The target was a lipocalin-like domain-containing protein from Bacillaceae. Its binding site spanned several β-strands and neighboring loops, mixing aromatic and aliphatic side chains with charged ones.

Target sequence: MNQKTEKIISGFCGFWELISEKCSYSIGEPPKAGTYQLKIDKGKVQFHVSWVDKDSKKFQVEFSGIPNGIKYPYEDNPHVDTVKYEITSAGDFMSIAYKGNLIINEASRVLSEDGNFLYVTQKVLGPDGELHANSSVYKRQVML

Starting minibinder, 63 residues: MKYFPDIILQSVRDNDDGTITYKFKVGDMIIWITIPEDDPETEEELVEEVEEVLDELPFLGVY

Predicted complex (target, then binder):
Amino acid sequence: MNQKTEKIISGFCGFWELISEKCSYSIGEPPKAGTYQLKIDKGKVQFHVSWVDKDSKKFQVEFSGIPNGIKYPYEDNPHVDTVKYEITSAGDFMSIAYKGNLIINEASRVLSEDGNFLYVTQKVLGPDGELHANSSVYKRQVML
Amino acid sequence: MKYFPDIILQSVRDNDDGTITYKFKVGDMIIWITIPEDDPETEEELVEEVEEVLDELPFLGVY
Repeated sequence: MNQKTEKIISGFCGFWELISEKCSYSIGEPPKAGTYQLKIDKGKVQFHVSWVDKDSKKFQVEFSGIPNGIKYPYEDNPHVDTVKYEITSAGDFMSIAYKGNLIINEASRVLSEDGNFLYVTQKVLGPDGELHANSSVYKRQVML
Repeated sequence: MKYFPDIILQSVRDNDDGTITYKFKVGDMIIWITIPEDDPETEEELVEEVEEVLDELPFLGVY
């Protein structure tokens, strides 16, 4: 990870708490609660994401990405052939998942001007052949 | 021919609050599912939930 990319990604790092009432979902319903954690580790961005669904089931997922703007194989996931993690020219943090040449998942992460709110828009390819957007808002928290 | 990793149940933890946490490994990804112990899901149901996470948001981690 180069210094410029690392500096921009460091603004996304930390612990974030979901503001459920500010979410806007095209598909499904926003979770009752959730957290979003990013950190830099060994040249990768590590994600730890948790949420509680409408049935009060709790989920946690850990995954990582190499934020160099270059597609790479994701051989351990049968639903995804390649992934790309990148910083856009606007300073937004994007992730894109492909099956063949088809974009199946796409997420953008945008910081507020003061860096205390995280806006995540996820686009998922629906059965109608259109991308459907789910938007979430997180507020930065201090972990004690 | 299928080219997907196994969904591997690594551990089951009985929490002190009346819930059970199931930890799955799928390649380099880790997925935890926590449900009430008095409303258990079958292994097949749990795997289906893991597959939904992999389908919809495996790299984004956002709902």

All structures and binding effects described here were computed, not measured.

In the starting model, binder strand 4 paired with a target strand through backbone hydrogen bonds from I30, W32 and T34 to target E62, Q60 and K58. Binder E41 and E49 formed salt bridges with target K57. Each variant was made by mutating the best binder so far, called the template, and its mutations were carried forward only if predicted binding improved.

Once D28A+I30S was introduced, the binder was predicted to be neither tighter nor weaker. A28 removed a negative charge near target D76 and hydrogen-bonded to it through the backbone. S30 kept the pairing with target E62, a bond that does not involve the side chain.

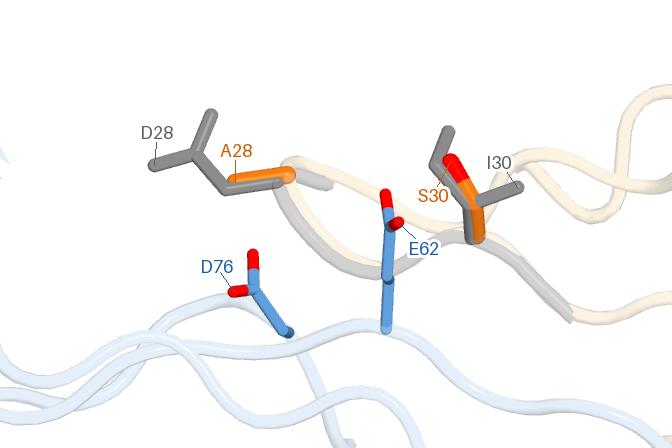
D28A and I30S beside target E62 and D76, with old side chains in gray, new ones in orange and target residues in blue. The close-ups each come from a single predicted structure, whose polar contacts are dashed; the description keeps to bonds found in a majority of the models.

Variant M29I+L60A gave a predicted affinity gain and became the template. Strand residue 29 moved its contact from target V61 to Y74. In the C-terminal loop, leucine had only grazed the target, whereas alanine settled against target W51. Either new aromatic contact may have helped.

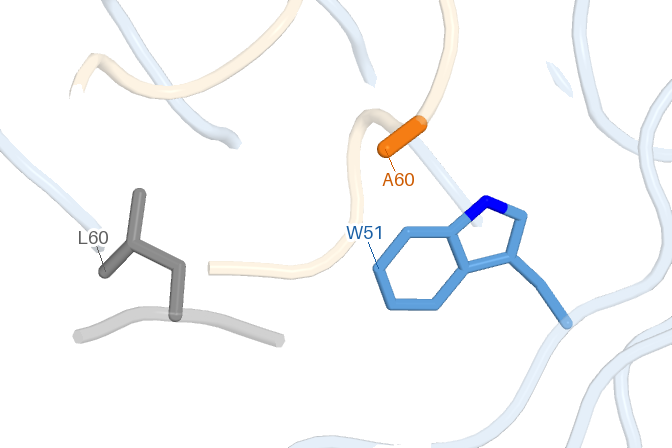
L60A beside target W51, with the old binder superimposed on the new pose.

The Y3R+V26L+F59Y+A60K variant's predicted affinity was maintained. Binder L26 reached target D76, Y59 lay against target I27 and V124, and R3 found no steady partner. K60 still met target W51, plausibly through the hydrocarbon part of its side chain. The added contacts brought no net benefit.

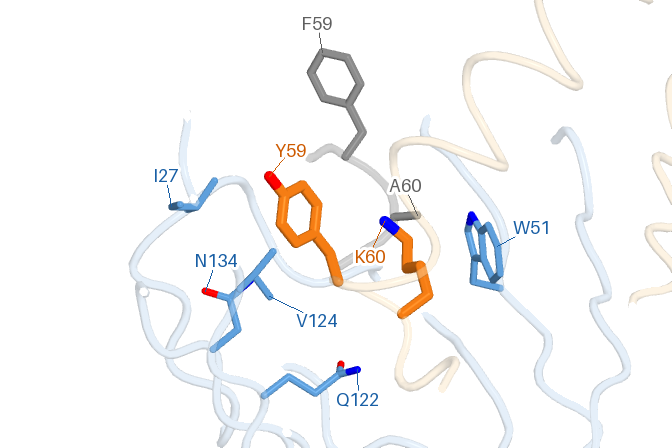
F59Y and A60K among target I27, W51, Q122, V124 and N134.

With E49D+E51Q+L54M+D55E, all in helix 1, the modelled binder held the target about as firmly. The shorter D49 preserved the salt bridge to target K57. M54 gave up leucine's packing against target H79, while positions 51 and 55 remained marginal.

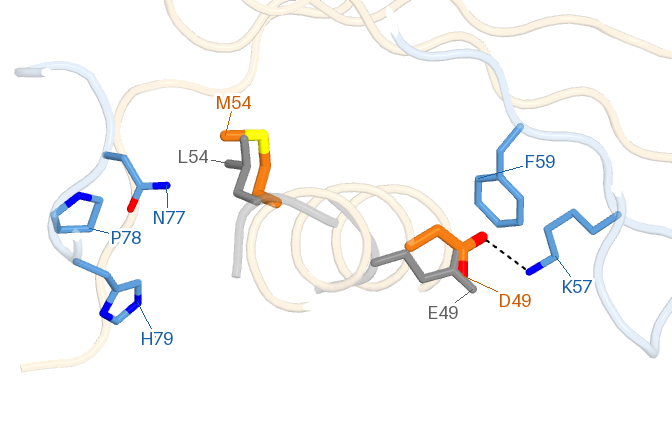
E49D and L54M with target K57, F59, N77, P78 and H79.

When E41P+E56F was introduced into the template, predicted binding declined. Proline erased a loop salt bridge to target K57, while phenylalanine turned a glancing contact with target V124 into packing. Losing both acids or constraining the backbone may have outweighed that contact.

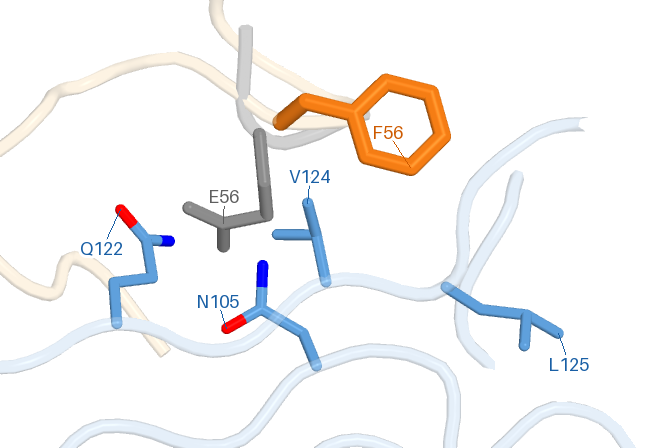
E56F near target N105, Q122, V124 and L125.

The change Y3I+I29V+E49L+F59I left the computed hold neither tighter nor looser. Binder V29 retained target Y74, I59 engaged target I27 and V124, and G27 gained a backbone bond to target D76. The salt bridges to target K57 disappeared, so they were apparently dispensable here or offset by the gains.

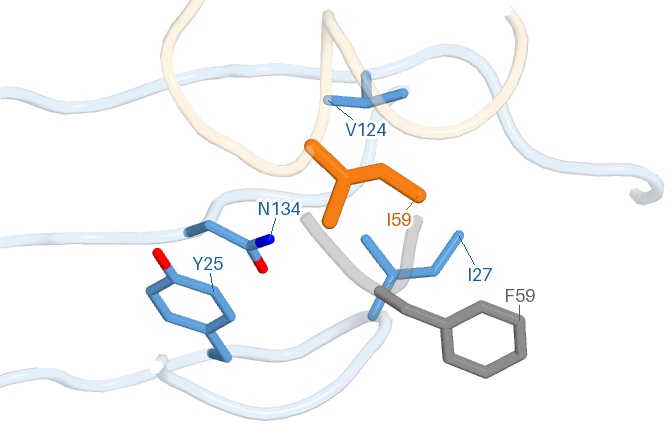
F59I among target Y25, I27, V124 and N134.

Once A60W+G61L was introduced, the binder was expected to bind much as before. Both enlarged loop residues leaned on target W51 and made backbone hydrogen bonds to target Q122. The pose also shifted, bringing binder K2 against target P78, which suggested that the bulk rearranged the interface without improving it.

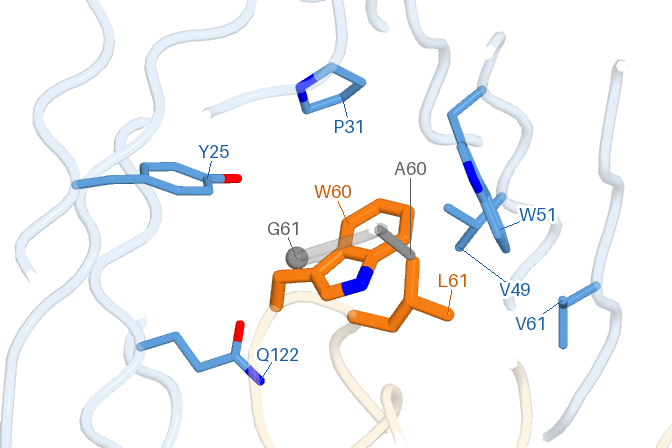
A60W and G61L with target Y25, P31, V49, W51, V61 and Q122.

Variant I29Q+V62F produced a predicted affinity loss. Q29 stayed against target Y74 and added a hydrogen bond to it. Loop residue 62 traded its backbone bond to target Q122 for packing against target V49, W51 and F63. Partial burial of a polar amide or the lost bond could have been responsible.

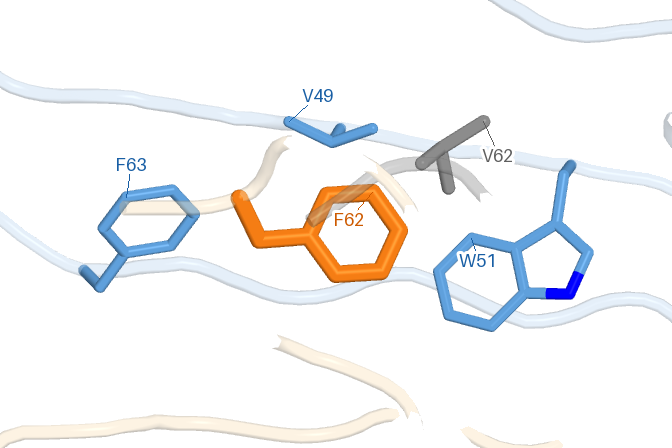
V62F beside target V49, W51 and F63.

The I35V+F59P+G61N+V62P variant's predicted affinity increased, making it the new template. V35 kept the strand contact with target K57, while the C-terminal loop engaged more fully. Binder P59 rested on target P31 and W51, N61 hydrogen-bonded to target N105 and Q122, and P62 met target V61 and F63. Proline offers a compact nonpolar ring and restricts backbone motion, which may have suited this surface, although no mutation was tested alone.

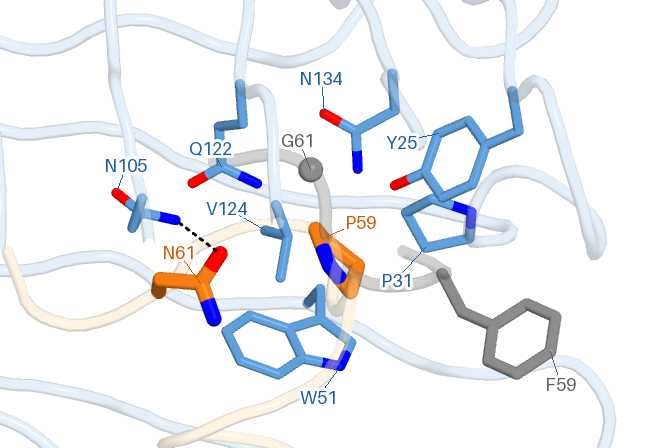
F59P and G61N with target Y25, P31, W51, N105 and Q122.

With T34W+E49F, the binder was predicted to hold the target less firmly. W34 kept its strand pairing and spread over target K58, F59 and Q60, but binder W32 lost contact with target H48, as did I33 and V35 with target K57. F49 also forfeited a salt bridge. Because that loss had been tolerated in the E49L variant, disruption by the large rings was a plausible cause.

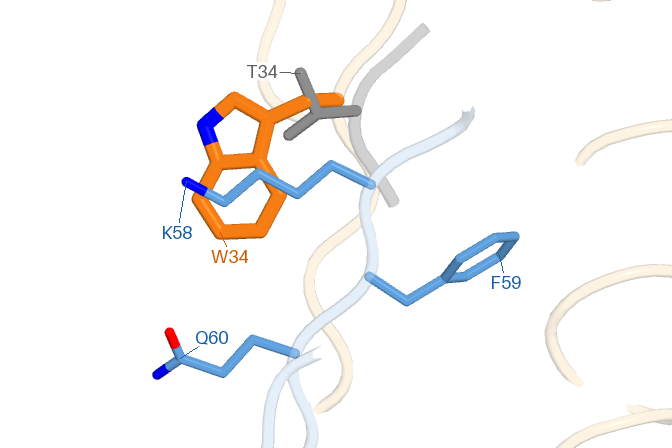
T34W beside target K58, F59 and Q60.

When P5G+D55L was introduced into the template, predicted binding held steady. Loop position 5 had no lasting target contact before or after. In the helix, L55 kept the packing against target H79 but lost aspartate's hydrogen bond, suggesting that the bond contributed little.

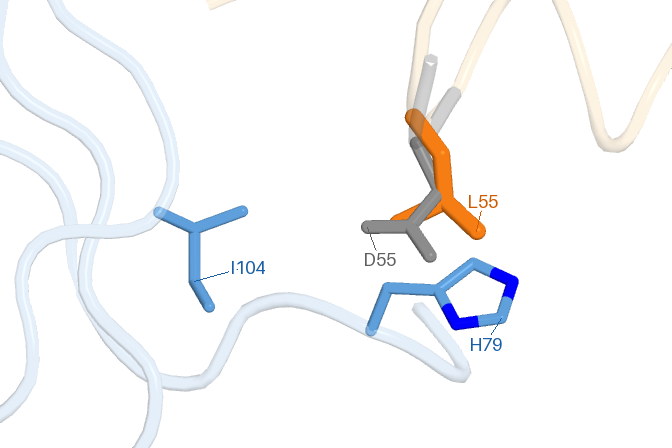
D55L near target H79 and I104.

The change P5G+D39K made the computed hold tighter, and both mutations entered the template. G5 still had no steady partner, and loop residue K39 only brushed target D55. Replacing a negative charge with a positive one near that acid may have helped at a distance, but direct contacts did not explain the gain.

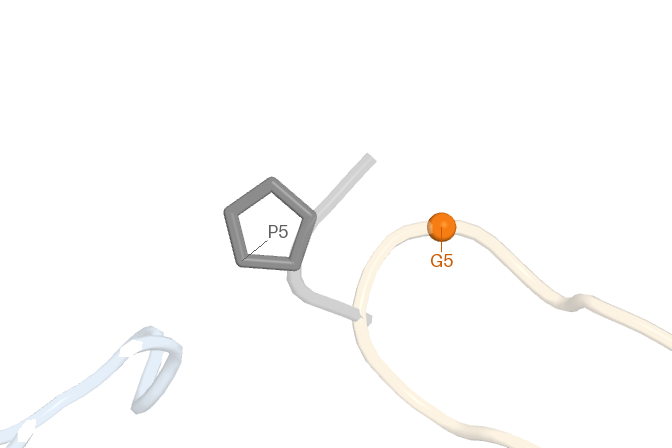
P5G, with no target residue close enough to be drawn.

Once I33Q+Y63T was introduced, the design became a weaker binder in the prediction. The terminal tyrosine had nestled against target Y74, V80 and A97, hydrogen-bonding to target N77 and, through its backbone, to target Y85 and S95. Threonine kept none of this, and the pose shifted. Since Q33 retained target F59 and gained a hydrogen bond to target K57, the missing ring was the likelier cause.

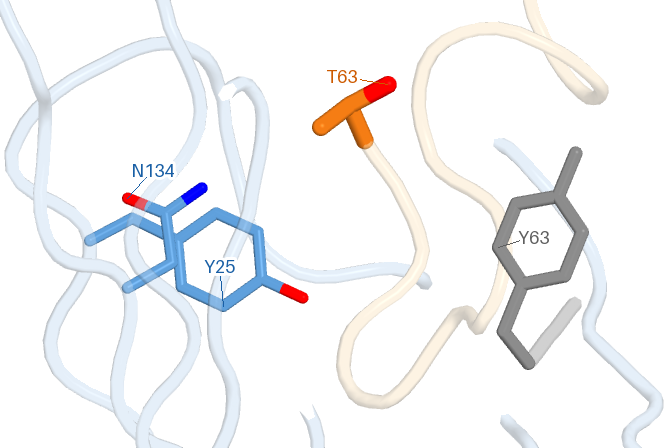
Y63T with target Y25 and N134.

Variant D6T+E41D gave predicted parity with the template. Loop residue T6 came against target D76 and hydrogen-bonded to its backbone, without evident benefit. D41 preserved the salt bridge to target K57, so a shorter acid could still reach.

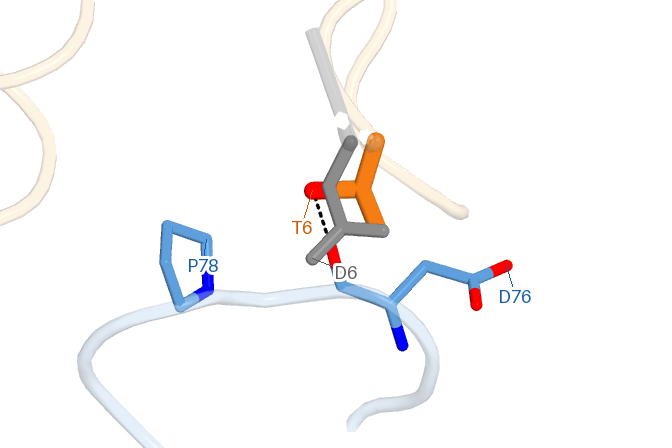
D6T beside target D76 and P78.

The D6E+V35L variant's computed affinity was also maintained. E6 reached target D76 and P78, but placed its carboxylate near that of D76, perhaps cancelling the packing benefit. L35 stayed against target K57, and binder K39 formed a salt bridge with target D55.

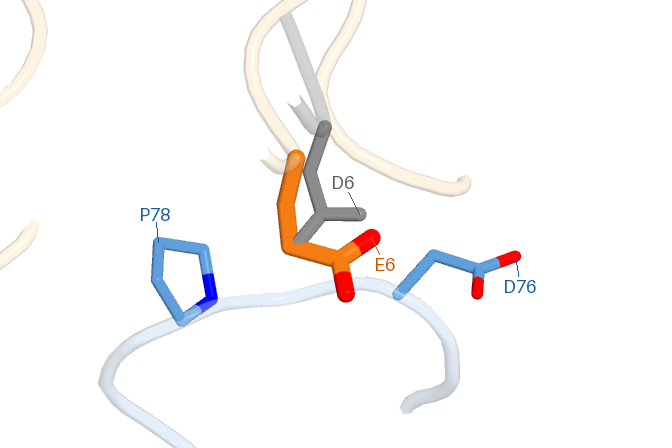
D6E beside target D76 and P78.

With V26A+L54H+D55L+P58G, the modelled binder held the target far less firmly. Binder P58 had covered target loop residues Y25, I27 and G28, whereas glycine offered only a backbone bond to target Q122. H54 exchanged packing against target P78 for a hydrogen bond to target N77, and binder V53 lost target W51. Contacts at positions 26 and 55 changed little. Lost nonpolar packing and a more flexible loop were plausible causes.

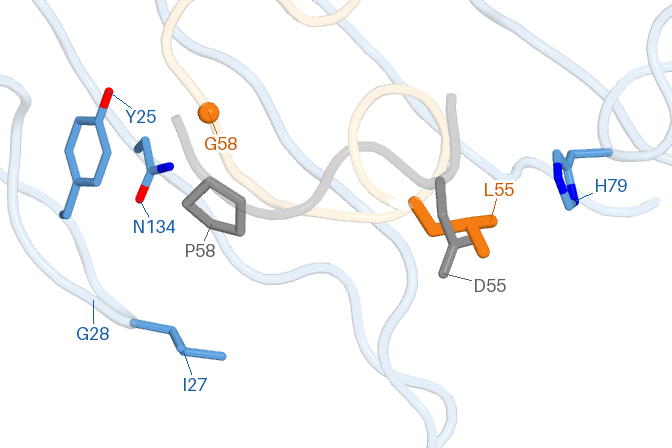
P58G and D55L with target Y25, I27, G28, H79 and N134.

When D6Q+V26Y was introduced into the template, predicted binding declined. Q6 remained peripheral. On strand 3, Y26 pressed against target D76 and N77, which valine had only skimmed, while binder L54 lost target H79. The larger ring may have disturbed how the helix met this target loop.

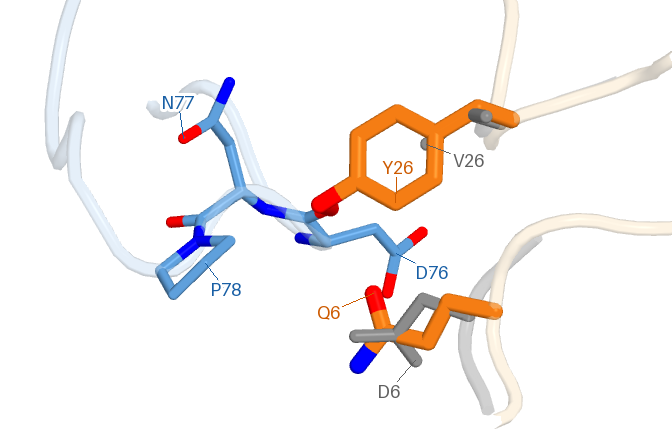
D6Q and V26Y near target D76, N77 and P78.

The change D6I+I31H made the predicted hold much looser. I6 lay along target D76, N77 and P78, and H31 still touched target V61, but the pose shifted and binder E41 and E49 lost their salt bridges. A polar ring probably fitted poorly within the paired strand's nonpolar contact, although a contribution from D6I could not be excluded.

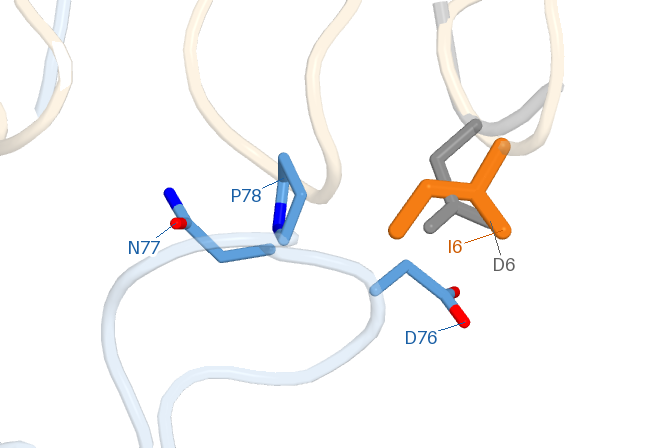
D6I beside target D76, N77 and P78.

The best design carried P5G+M29I+I35V+D39K+F59P+L60A+G61N+V62P. It was predicted to bind far better than the starting design, and its interface was modelled with confidence.

Final sequence: MKYFGDIILQSVRDNDDGTITYKFKVGDIIIWITVPEDKPETEEELVEEVEEVLDELPPANPY

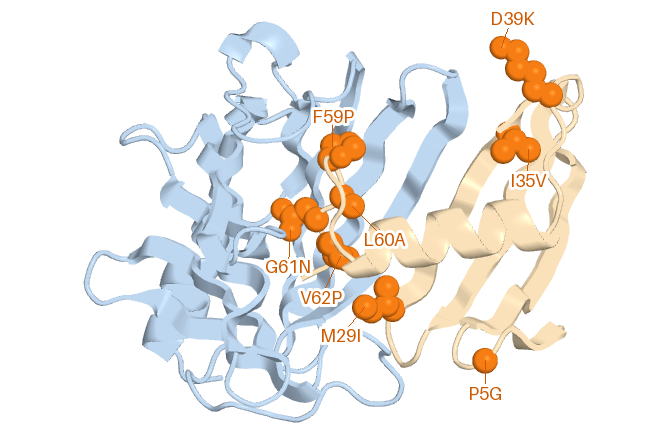
The final complex, with the target in pale blue, the binder in pale orange and side chains that differ from the start as orange spheres.

Overall, the predictions favored a binder that paired residues 30, 32 and 34 with the target strand from K58 to E62. Aliphatic side chains at binder positions 29, 31 and 33 supported this pairing against target Y74, V61 and F59, while helix residues V53 and L54 covered target W51 and H79. The best design placed acids at 41 and 49 near target K57 and lysine at 39 near target D55, although salt bridges alone did not track the outcomes.

The predictions also favored a compact, proline-rich C-terminal loop, with binder P58 and P59 against target Y25 and its neighbors, A60 and N61 around target W51 and Q122, and a terminal tyrosine against target Y74, V80 and A97. Position 60 tolerated larger residues without gain. With the caution that mutations were always tested in groups, the predictions argued against polar residues at binder positions 29, 31, 33 and 54, new aromatic rings at 26, 34, 49, 56 and 62, proline at 41, and removal of P58 or Y63.